# Shaping a minibinder for the methyltransferase RlmH

The target is ribosomal RNA large subunit methyltransferase H (RlmH), a bacterial enzyme that methylates 23S rRNA.

Target sequence: MRIEIISIGKIKERSLRTLCENYSKRIRYYSPIDIVEVKEEKIQDKRRTIDILKREAVRLHRVVRPDIAVGLDIKGRRFSSEELAEFLMRRRSQGQKELQFIIGGPLGLAPEVLDRCAVRWSLSKLTFPHELARVLVLEQIYRAFTILRGESYHK

The site combines a helix near the target's N-terminus with a helix near its C-terminus and the adjoining loops. A 68-residue minibinder lies across it, using two helices and a short leading loop.

Starting binder: QEEMTDDEMIEDAEKLKKGFRAIIQKIKNSGSPEAPEQVEWLEWILDHNERQDREILERRRRRREERA

Here is the predicted structure of the unmutated complex.
């Protein structure tokens, strides 16, 4: 099953970019993974949040496929590491060829993008900068694969 | 689909460690009321990665010794 990470913007922090590259490399041992970076809107006036989210949503709609999309949302479902591993295993056993993880920019994901996602996933009740969220998504996916392969606590 | 060598895993583990420590320090310096919990979670992730990498390398070492 191929994994596609669709995220708004580029990572500007070198340390975060290195972490994303390292986790992507680790994940590729288990599953093909690609990162698709969608152009970020510049936030020069926070009073225009709705307009920024709408423009970002237009770009995301071109690449997001509703039936296979997991949208990152602080109000979404929280998964234990074992539950995320079970989710990946179920999707693969159902014959699903691709799974998308959608990560918003600094303002999060537009409601219309989240409404199209098959699943809404909350990393934590904590807030994180959007660039760090990409690292955390990748770490959680890596951890889930190590669980499925029995490379963690249960072997 | 390529498995990392032992040397590649050691190098990756050092890069991961440096990356997490840099981010943790930035969060500690941010003054955010969420910083203590954010740091705790990131430190837990780092500890978990280090433990897993250590276990993988040790398992590979044992397999090499059993083939001798």
């Amino acid at each position: 099953m191929r994994i596609e990470i669709i995220s708004i913007g580029k990572i500007k922090e070198r340390s975060l970019r290195t972490l994303c590259e390292n986790y992507s490399k680790r994940i590729r041992y288990y599953s093909p993974i690609d990162i698709v970076e969608v152009k970020e809107e510049k936030i020069q006036d926070k009073r225009r949040t709705i307009d920024i989210l709408k423009r970002e949503a237009v770009r995301l709609h071109r690449v997001v496929r509703p039936d296979i999309a997991v949208g990152l949302d602080i109000k979404g479902r929280r998964f234990s590491s074992e539950e995320l591993a079970e989710f990946l295993m179920r999707r693969r056993s159902q014959g699903q060829k691709e799974l998308q993880f959608i990560i918003g920019g600094p303002l999060g994901l537009a409601p219309e993008v989240l409404d199209r996602c098959a699943v809404r996933w909350s990393l934590s009740k904590l807030t994180f900068p959007h660039e760090l969220a990409r690292v955390l998504v990748l770490e959680q996916i890596y951890r889930a694969f190590t669980i499925l392969r029995g490379e963690s606590y249960h072997k | 689909q390529e498995e990392m060598t032992d040397d590649e895993m050691i190098e990756d583990a050092e890069k991961l460690k440096k990356g997490f420590r840099a981010i943790i320090q930035k969060i500690k310096n941010s003054g955010s009321p969420e910083a203590p919990e954010q740091v705790e979670w990131l430190e837990w992730i780092l500890d978990h990665n280090e433990r897993q990498d250590r276990e993988i390398l040790e398992r590979r070492r044992r397999r090499r010794e059993e083939r001798a």

Every structure and binding effect here comes from computation, not experiment. Each round makes substitutions in the best binder so far, called the template, and is compared with it.

## Helix 1 and the target's N-terminal helix

Q: In the first round, where does the L16F and I23V variant land relative to the template?

A: Below it, in the prediction, so the template stays. In helix 1, binder L16 rests against target L19 and Y23, and phenylalanine also reaches N22 and R26. Binder I23 covers target S15, L16, L19 and L132, whereas the shorter valine keeps only target L16. Crowding at 16 or thinner coverage at 23 could be responsible.

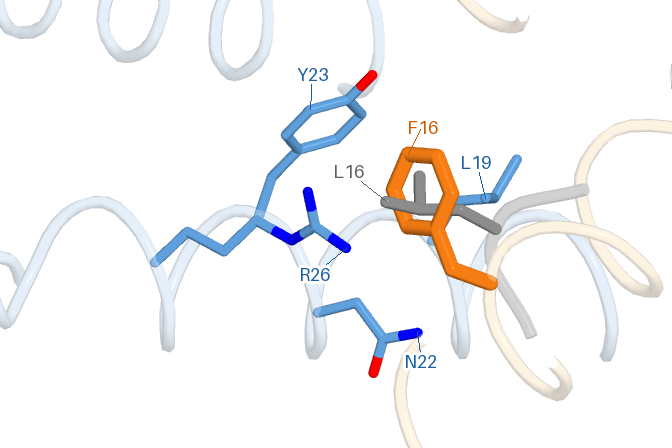
L16F beside target L19, N22, Y23 and R26, with the old side chain gray, the new one orange and target residues blue. These views use one predicted model apiece and draw its polar contacts as dashes; the text follows the consensus of the predictions, so the two can differ.

Q: Do I23F and E34H bring about stronger predicted binding?

A: No, it weakens greatly, and neither is kept. The variant cannot be placed reliably on the target. Binder E34, in helix 2, only grazes target L126 and T127, while I23 sits in a largely hydrophobic patch. An oversized ring at 23 is a plausible cause, though E34H may contribute.

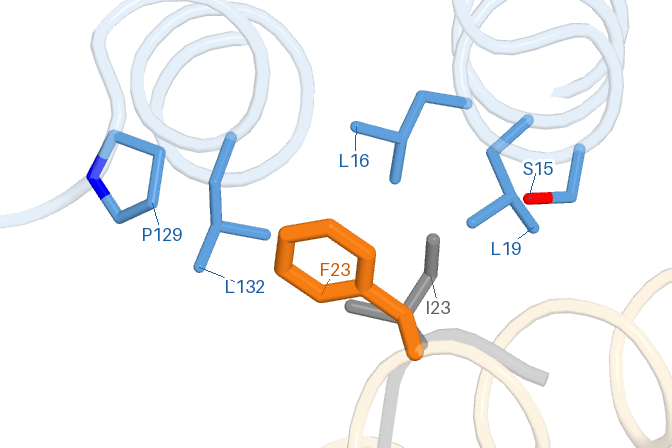
I23F with target S15, L16, L19, P129 and L132.

## Helix 2 and its neighbours on helix 1

Q: How would you characterise the impact of H48W on the bound state?

A: The modelled bound state is greatly stabilised, and this variant becomes the template. Binder H48, in helix 2, lies against target R143 and hydrogen-bonds to it. Tryptophan gives up that bond but spreads across both Y142 and R143, and its broad ring probably suits these aromatic and flat, charged neighbours. Nearby, binder N49 gains a hydrogen bond to target E139, binder R51 meets target Y153, and binder Q52 bonds to the backbone of target E151.

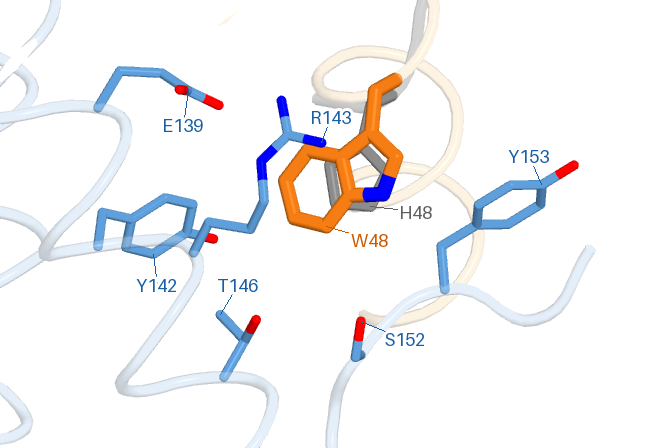
H48W among target E139, Y142, R143, T146, S152 and Y153.

Q: Is L16I an upgrade?

A: No, it is predicted to be a sidegrade and is not adopted. Binder L16 now touches target L19, N22 and Y23. Isoleucine keeps these and adds R26, suggesting that either medium-sized aliphatic side chain serves.

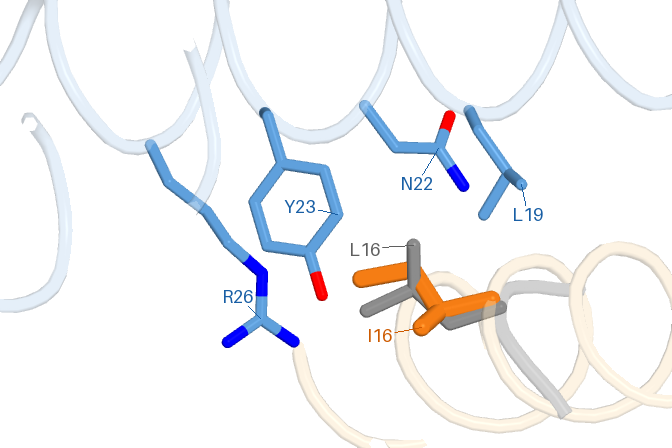
L16I beside target L19, N22, Y23 and R26.

Q: Where do N49I and D53E together place the design?

A: Far below the template in the prediction, so both are dropped. No dependable bound structure emerges. In the template's helix 2, N49 hydrogen-bonds to target Y23 and E139, and D53 forms a salt bridge with target R26. Isoleucine cannot make those side-chain hydrogen bonds, and glutamate carries its charge farther out. Either could upset this polar cluster.

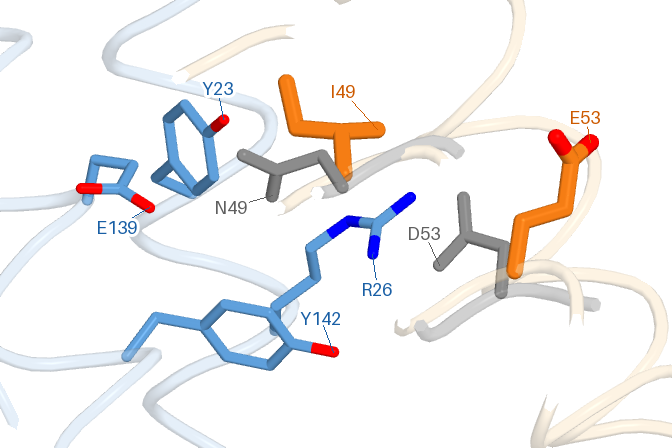
N49I and D53E laid onto the template's pose, with target Y23, R26, E139 and Y142.

Q: Is the binder expected to hold more strongly with Q38A and R51Y?

A: No, predicted binding is much weaker, and the template stands. Again the binding mode is uncertain. Binder Q38 nestles against target L126 and F128 and hydrogen-bonds to the T127 backbone, which alanine's side chain cannot do. Farther along helix 2, R51 touches and hydrogen-bonds to target Y153. Losing the anchor at 38 may matter, but so may fitting a rigid ring at 51.

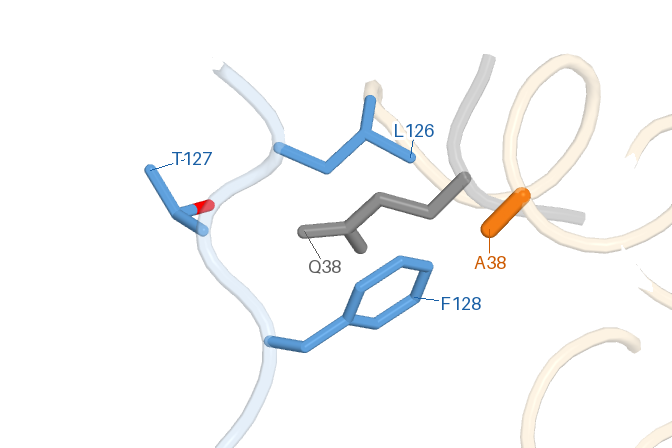
Q38A beside target L126, T127 and F128.

Q: What does A13E do to the bound state?

A: It leaves its computed stability about the same, and alanine stays. Position 13 of helix 1 only brushes target R26 with either side chain, so the added negative charge finds no salt bridge. Elsewhere, binder W41 gains contact with target L123, while binder N49 loses its bond to target E139.

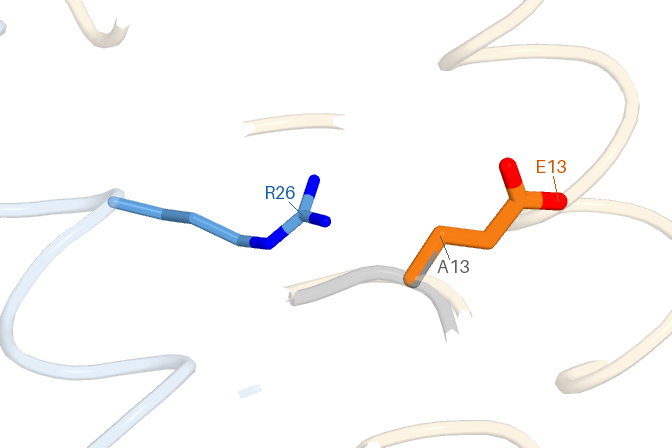
A13E near target R26.

Q: Does D53N count as an upgrade?

A: No, it is a predicted downgrade and is discarded. Asparagine has nearly the shape of aspartate but no charge, so the salt bridge from binder position 53 to target R26 becomes a neutral hydrogen bond. Binder N49 also loses its bond to target E139, and a new bond from binder W48 to the backbone of target Y153 does not compensate. The negative charge probably matters here.

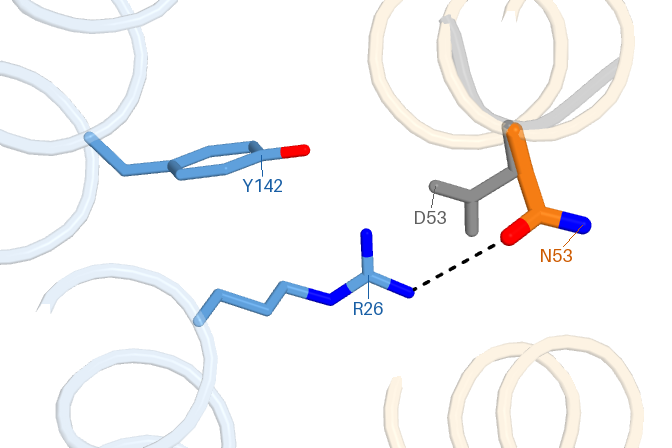
D53N with target R26 and Y142.

## Along both helices and the leading loop

Q: Where does the G19I variant land relative to the template?

A: Far below it, by computation, so glycine stays. Binder G19, in helix 1, just skims target S15 and L19. Isoleucine presses against both and against T18, but the salt bridge from binder K26 to target E13 disappears. The likely lesson is that the helices approach closely here, and a bulky side chain shifts them out of position even as it adds contact.

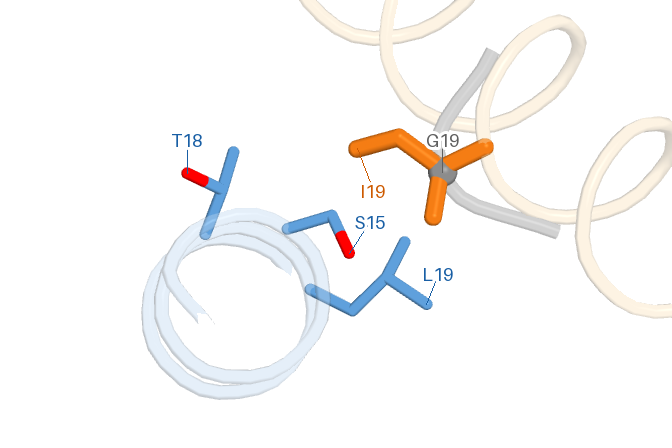
G19I facing target S15, T18 and L19.

Q: Do F20L and W48Y strengthen predicted binding?

A: No, it weakens sharply, and neither is retained. Binder F20, in helix 1, covers target L19 and Y23, while leucine reaches only L19. At binder position 48, tyrosine keeps target R143 and hydrogen-bonds to T146, but loses Y142. Binder E3 and D12 also lose their close fit against target Y29 and N22. Both substitutions shrink a large side chain, and the round cannot apportion the cost.

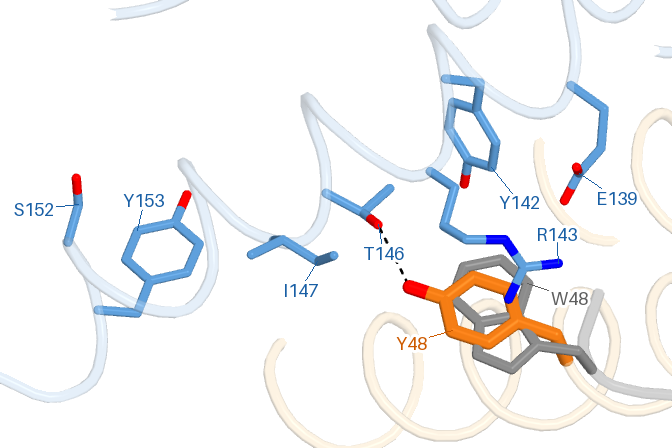
W48Y among target E139, Y142, R143, T146, I147, S152 and Y153.

Q: How do E2R and D12S affect the bound state?

A: They are predicted to stabilise it, and both enter the template. Position 2, in the leading loop, hardly reaches target Y29 before or after. In helix 1, D12 hydrogen-bonds to target N22 and forms a salt bridge with target R26, whereas the small, neutral serine hydrogen-bonds to both. Trading away a salt bridge is no obvious benefit, so the contacts do not explain the gain, and neither substitution can be credited alone.

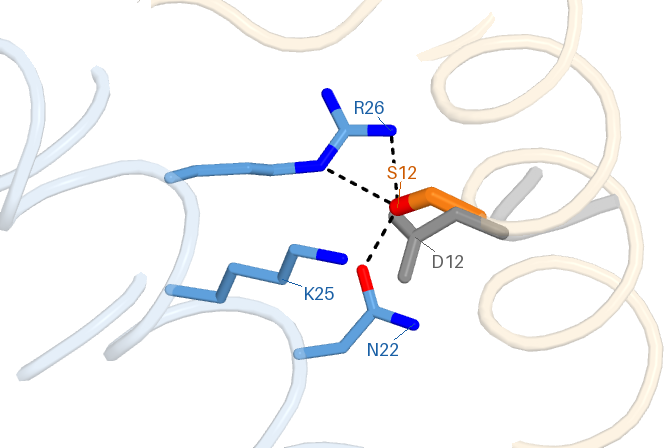
D12S beside target N22, K25 and R26.

Q: Is the pairing of F20L with I27L an upgrade?

A: No, it is a large predicted downgrade and is set aside. Leucine at binder position 20 again loses target Y23. Position 27, later in helix 1, stays at the fringe of target L132 either way. Binder S12 loses its bond to target N22, and binder L16 slips off target L19. F20L has now appeared in two steep declines, which suggests that the ring matters, although it is never tested alone.

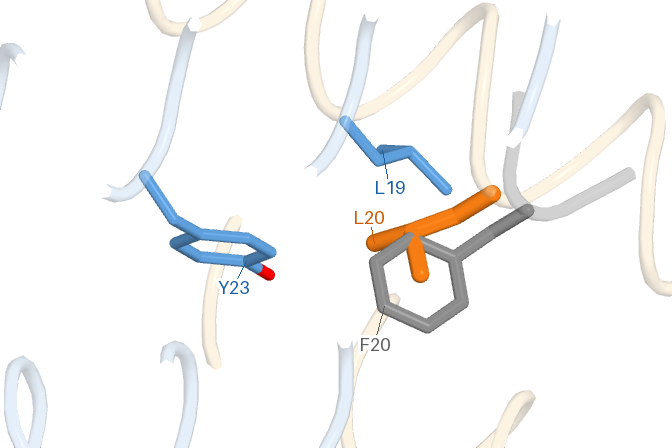
F20L with target L19 and Y23.

## The target's C-terminal loops and the central patch

Q: Where does the variant with W41Y and E55Y land?

A: Above the template in the prediction, and both are carried forward. In helix 2, W41 contacts target S124, F128 and L136, and tyrosine exchanges S124 for L126. Binder E55 has no lasting partner, whereas Y55 lies along target E151, S152 and Y153, and binder I56 now meets E151 too. Binder E34 and W44 lose contacts with target T127 and R143. Covering more of the target's tail is an attractive explanation, but W41Y may contribute.

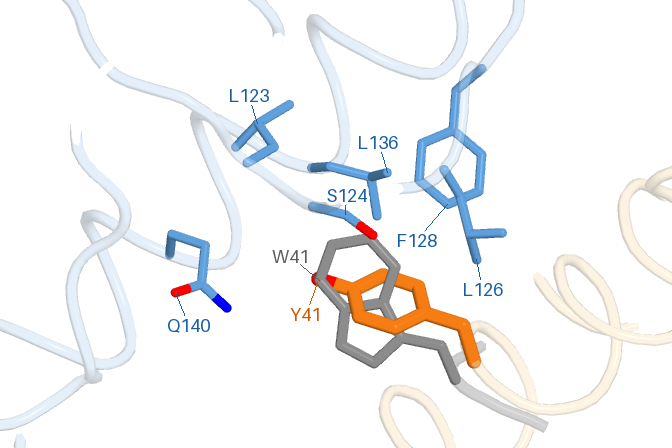
W41Y among target L123, S124, L126, F128, L136 and Q140.

Q: Does L16W bring about stronger binding in the model?

A: No, predicted binding weakens, and leucine stays. Binder L16 now spans target L19, N22, Y23 and R26. Tryptophan keeps L19 and Y23 and hydrogen-bonds to the latter, but loses N22 and R26, while binder W48 parts from target Y153. Taken with the phenylalanine and isoleucine variants, this suggests that a compact aliphatic group fits better than a ring.

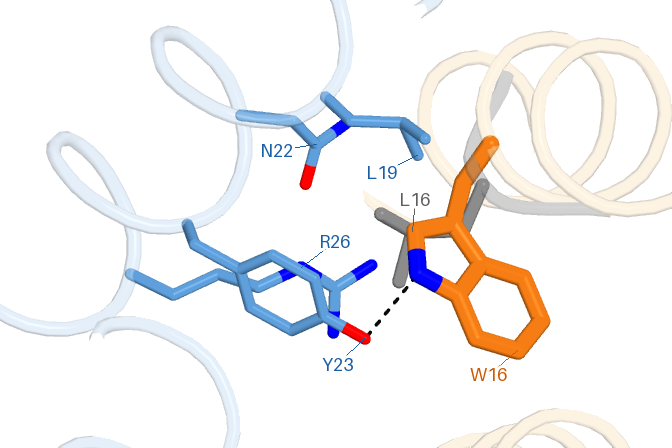
L16W beside target L19, N22, Y23 and R26.

Q: How would you describe the effect of R51K on the bound state?

A: Its modelled stability is essentially unaltered, so arginine remains. Both long, positive side chains reach from helix 2 to target Y153, and lysine appears to be an adequate stand-in.

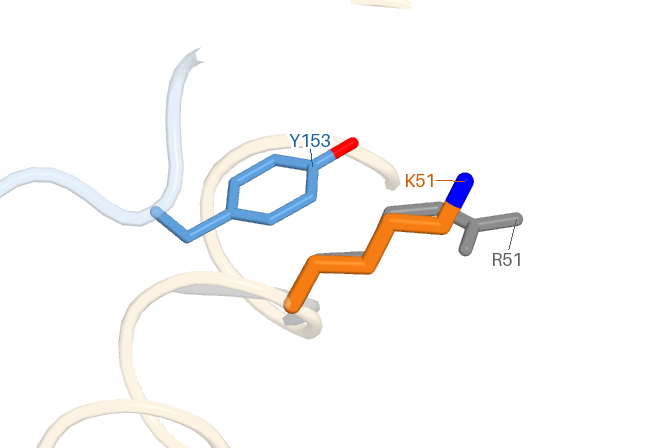
R51K next to target Y153.

Q: Is R51A an upgrade?

A: No, it is more of a predicted sidegrade and is not kept. Even alanine touches target Y153, so neither length nor charge seems necessary at binder position 51. This hints that the earlier Q38A and R51Y variant suffered from losing glutamine or adding tyrosine, more than from losing arginine.

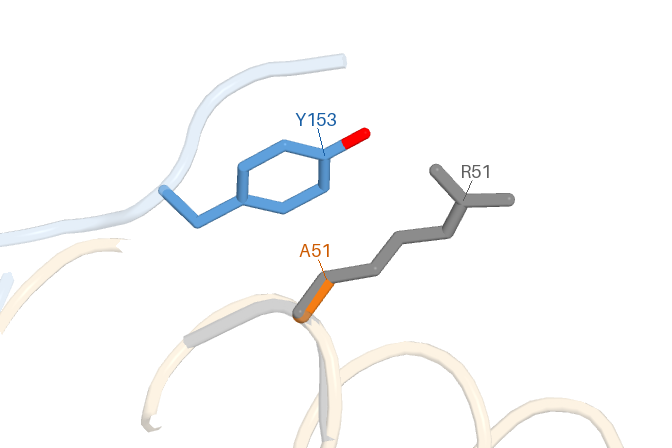
R51A next to target Y153.

Q: Where do A22R and I23V leave the design?

A: On par with the template, as computed, and neither is adopted. Position 22 of helix 1 makes only glancing contact with target S15 as either residue. Binder I23 now touches target L16 and L132, and valine preserves both. Valine thus seems tolerable here, which casts some suspicion on L16F in the first round, although the template has since changed.

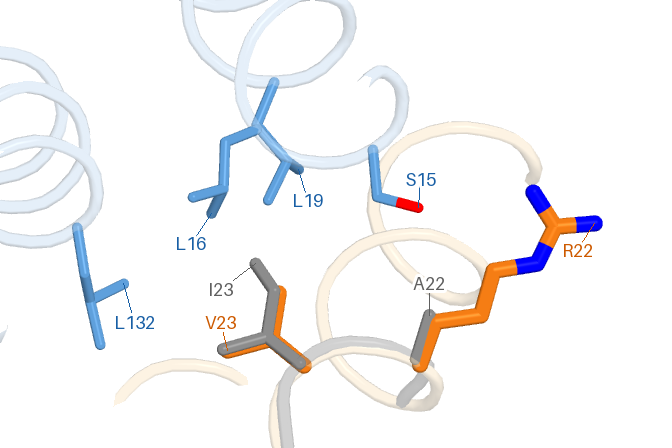
I23V and A22R with target S15, L16, L19 and L132.

Q: Do E34Q and Q52H produce stronger predicted binding?

A: No, it roughly matches the template, which is retained. Binder position 34 remains marginal to target T127. Binder Q52 contacts target T146, S152 and Y153 and hydrogen-bonds to the backbone of E151 and Y153. Histidine keeps T146 but turns from the tail to lie against Y142 and hydrogen-bond to it, perhaps an even exchange.

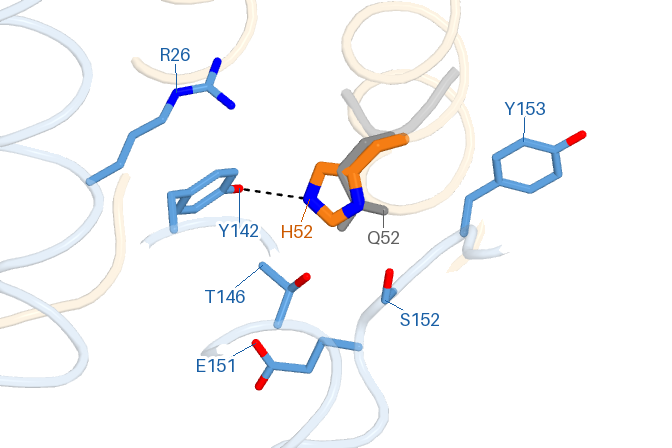
Q52H among target R26, Y142, T146, E151, S152 and Y153.

## The whole interface

The best design carries E2R, D12S, W41Y, H48W and E55Y. It is predicted to bind far better than the starting binder, with a confidently modelled interface.

Final binder: QREMTDDEMIESAEKLKKGFRAIIQKIKNSGSPEAPEQVEYLEWILDWNERQDRYILERRRRRREERA

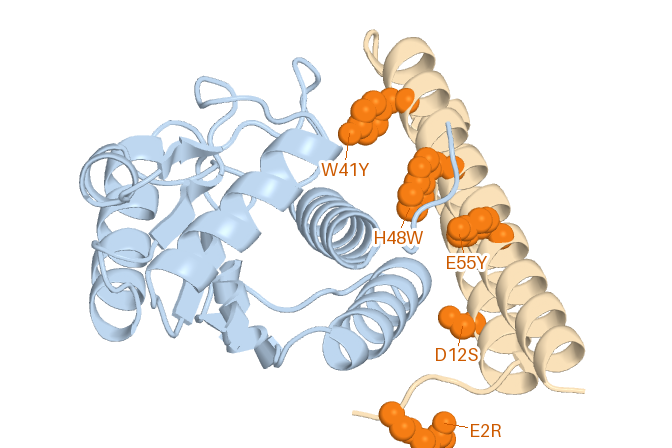
The final complex, with the target pale blue, the binder pale orange and side chains that differ from the start as orange spheres.

What does this target want? Along helix 1, the predictions favor a medium aliphatic residue at 16, phenylalanine at 20 and isoleucine or valine at 23, together covering target L16, L19, Y23 and L132. Glycine at 19 appears to allow a close approach.

On helix 2, they favor tryptophan at 48 against target R143 and its aromatic neighbours, the clearest gain from a single substitution. Tyrosines at 41 and 55, facing the target's F128 region and its tail, are favored as a pair, as are binder R2 and S12.

The predictions also favor keeping binder D53 charged opposite target R26 and, less certainly, keeping binder Q38 and N49 as hydrogen-bonding partners. Binder positions 13 and 51 tolerate some change, and 52 appears to accept histidine. They argue against bulk at 19, rings at 16 and probably 23, and shrinking the ring at 20. Added contact alone is no guarantee of better predicted binding.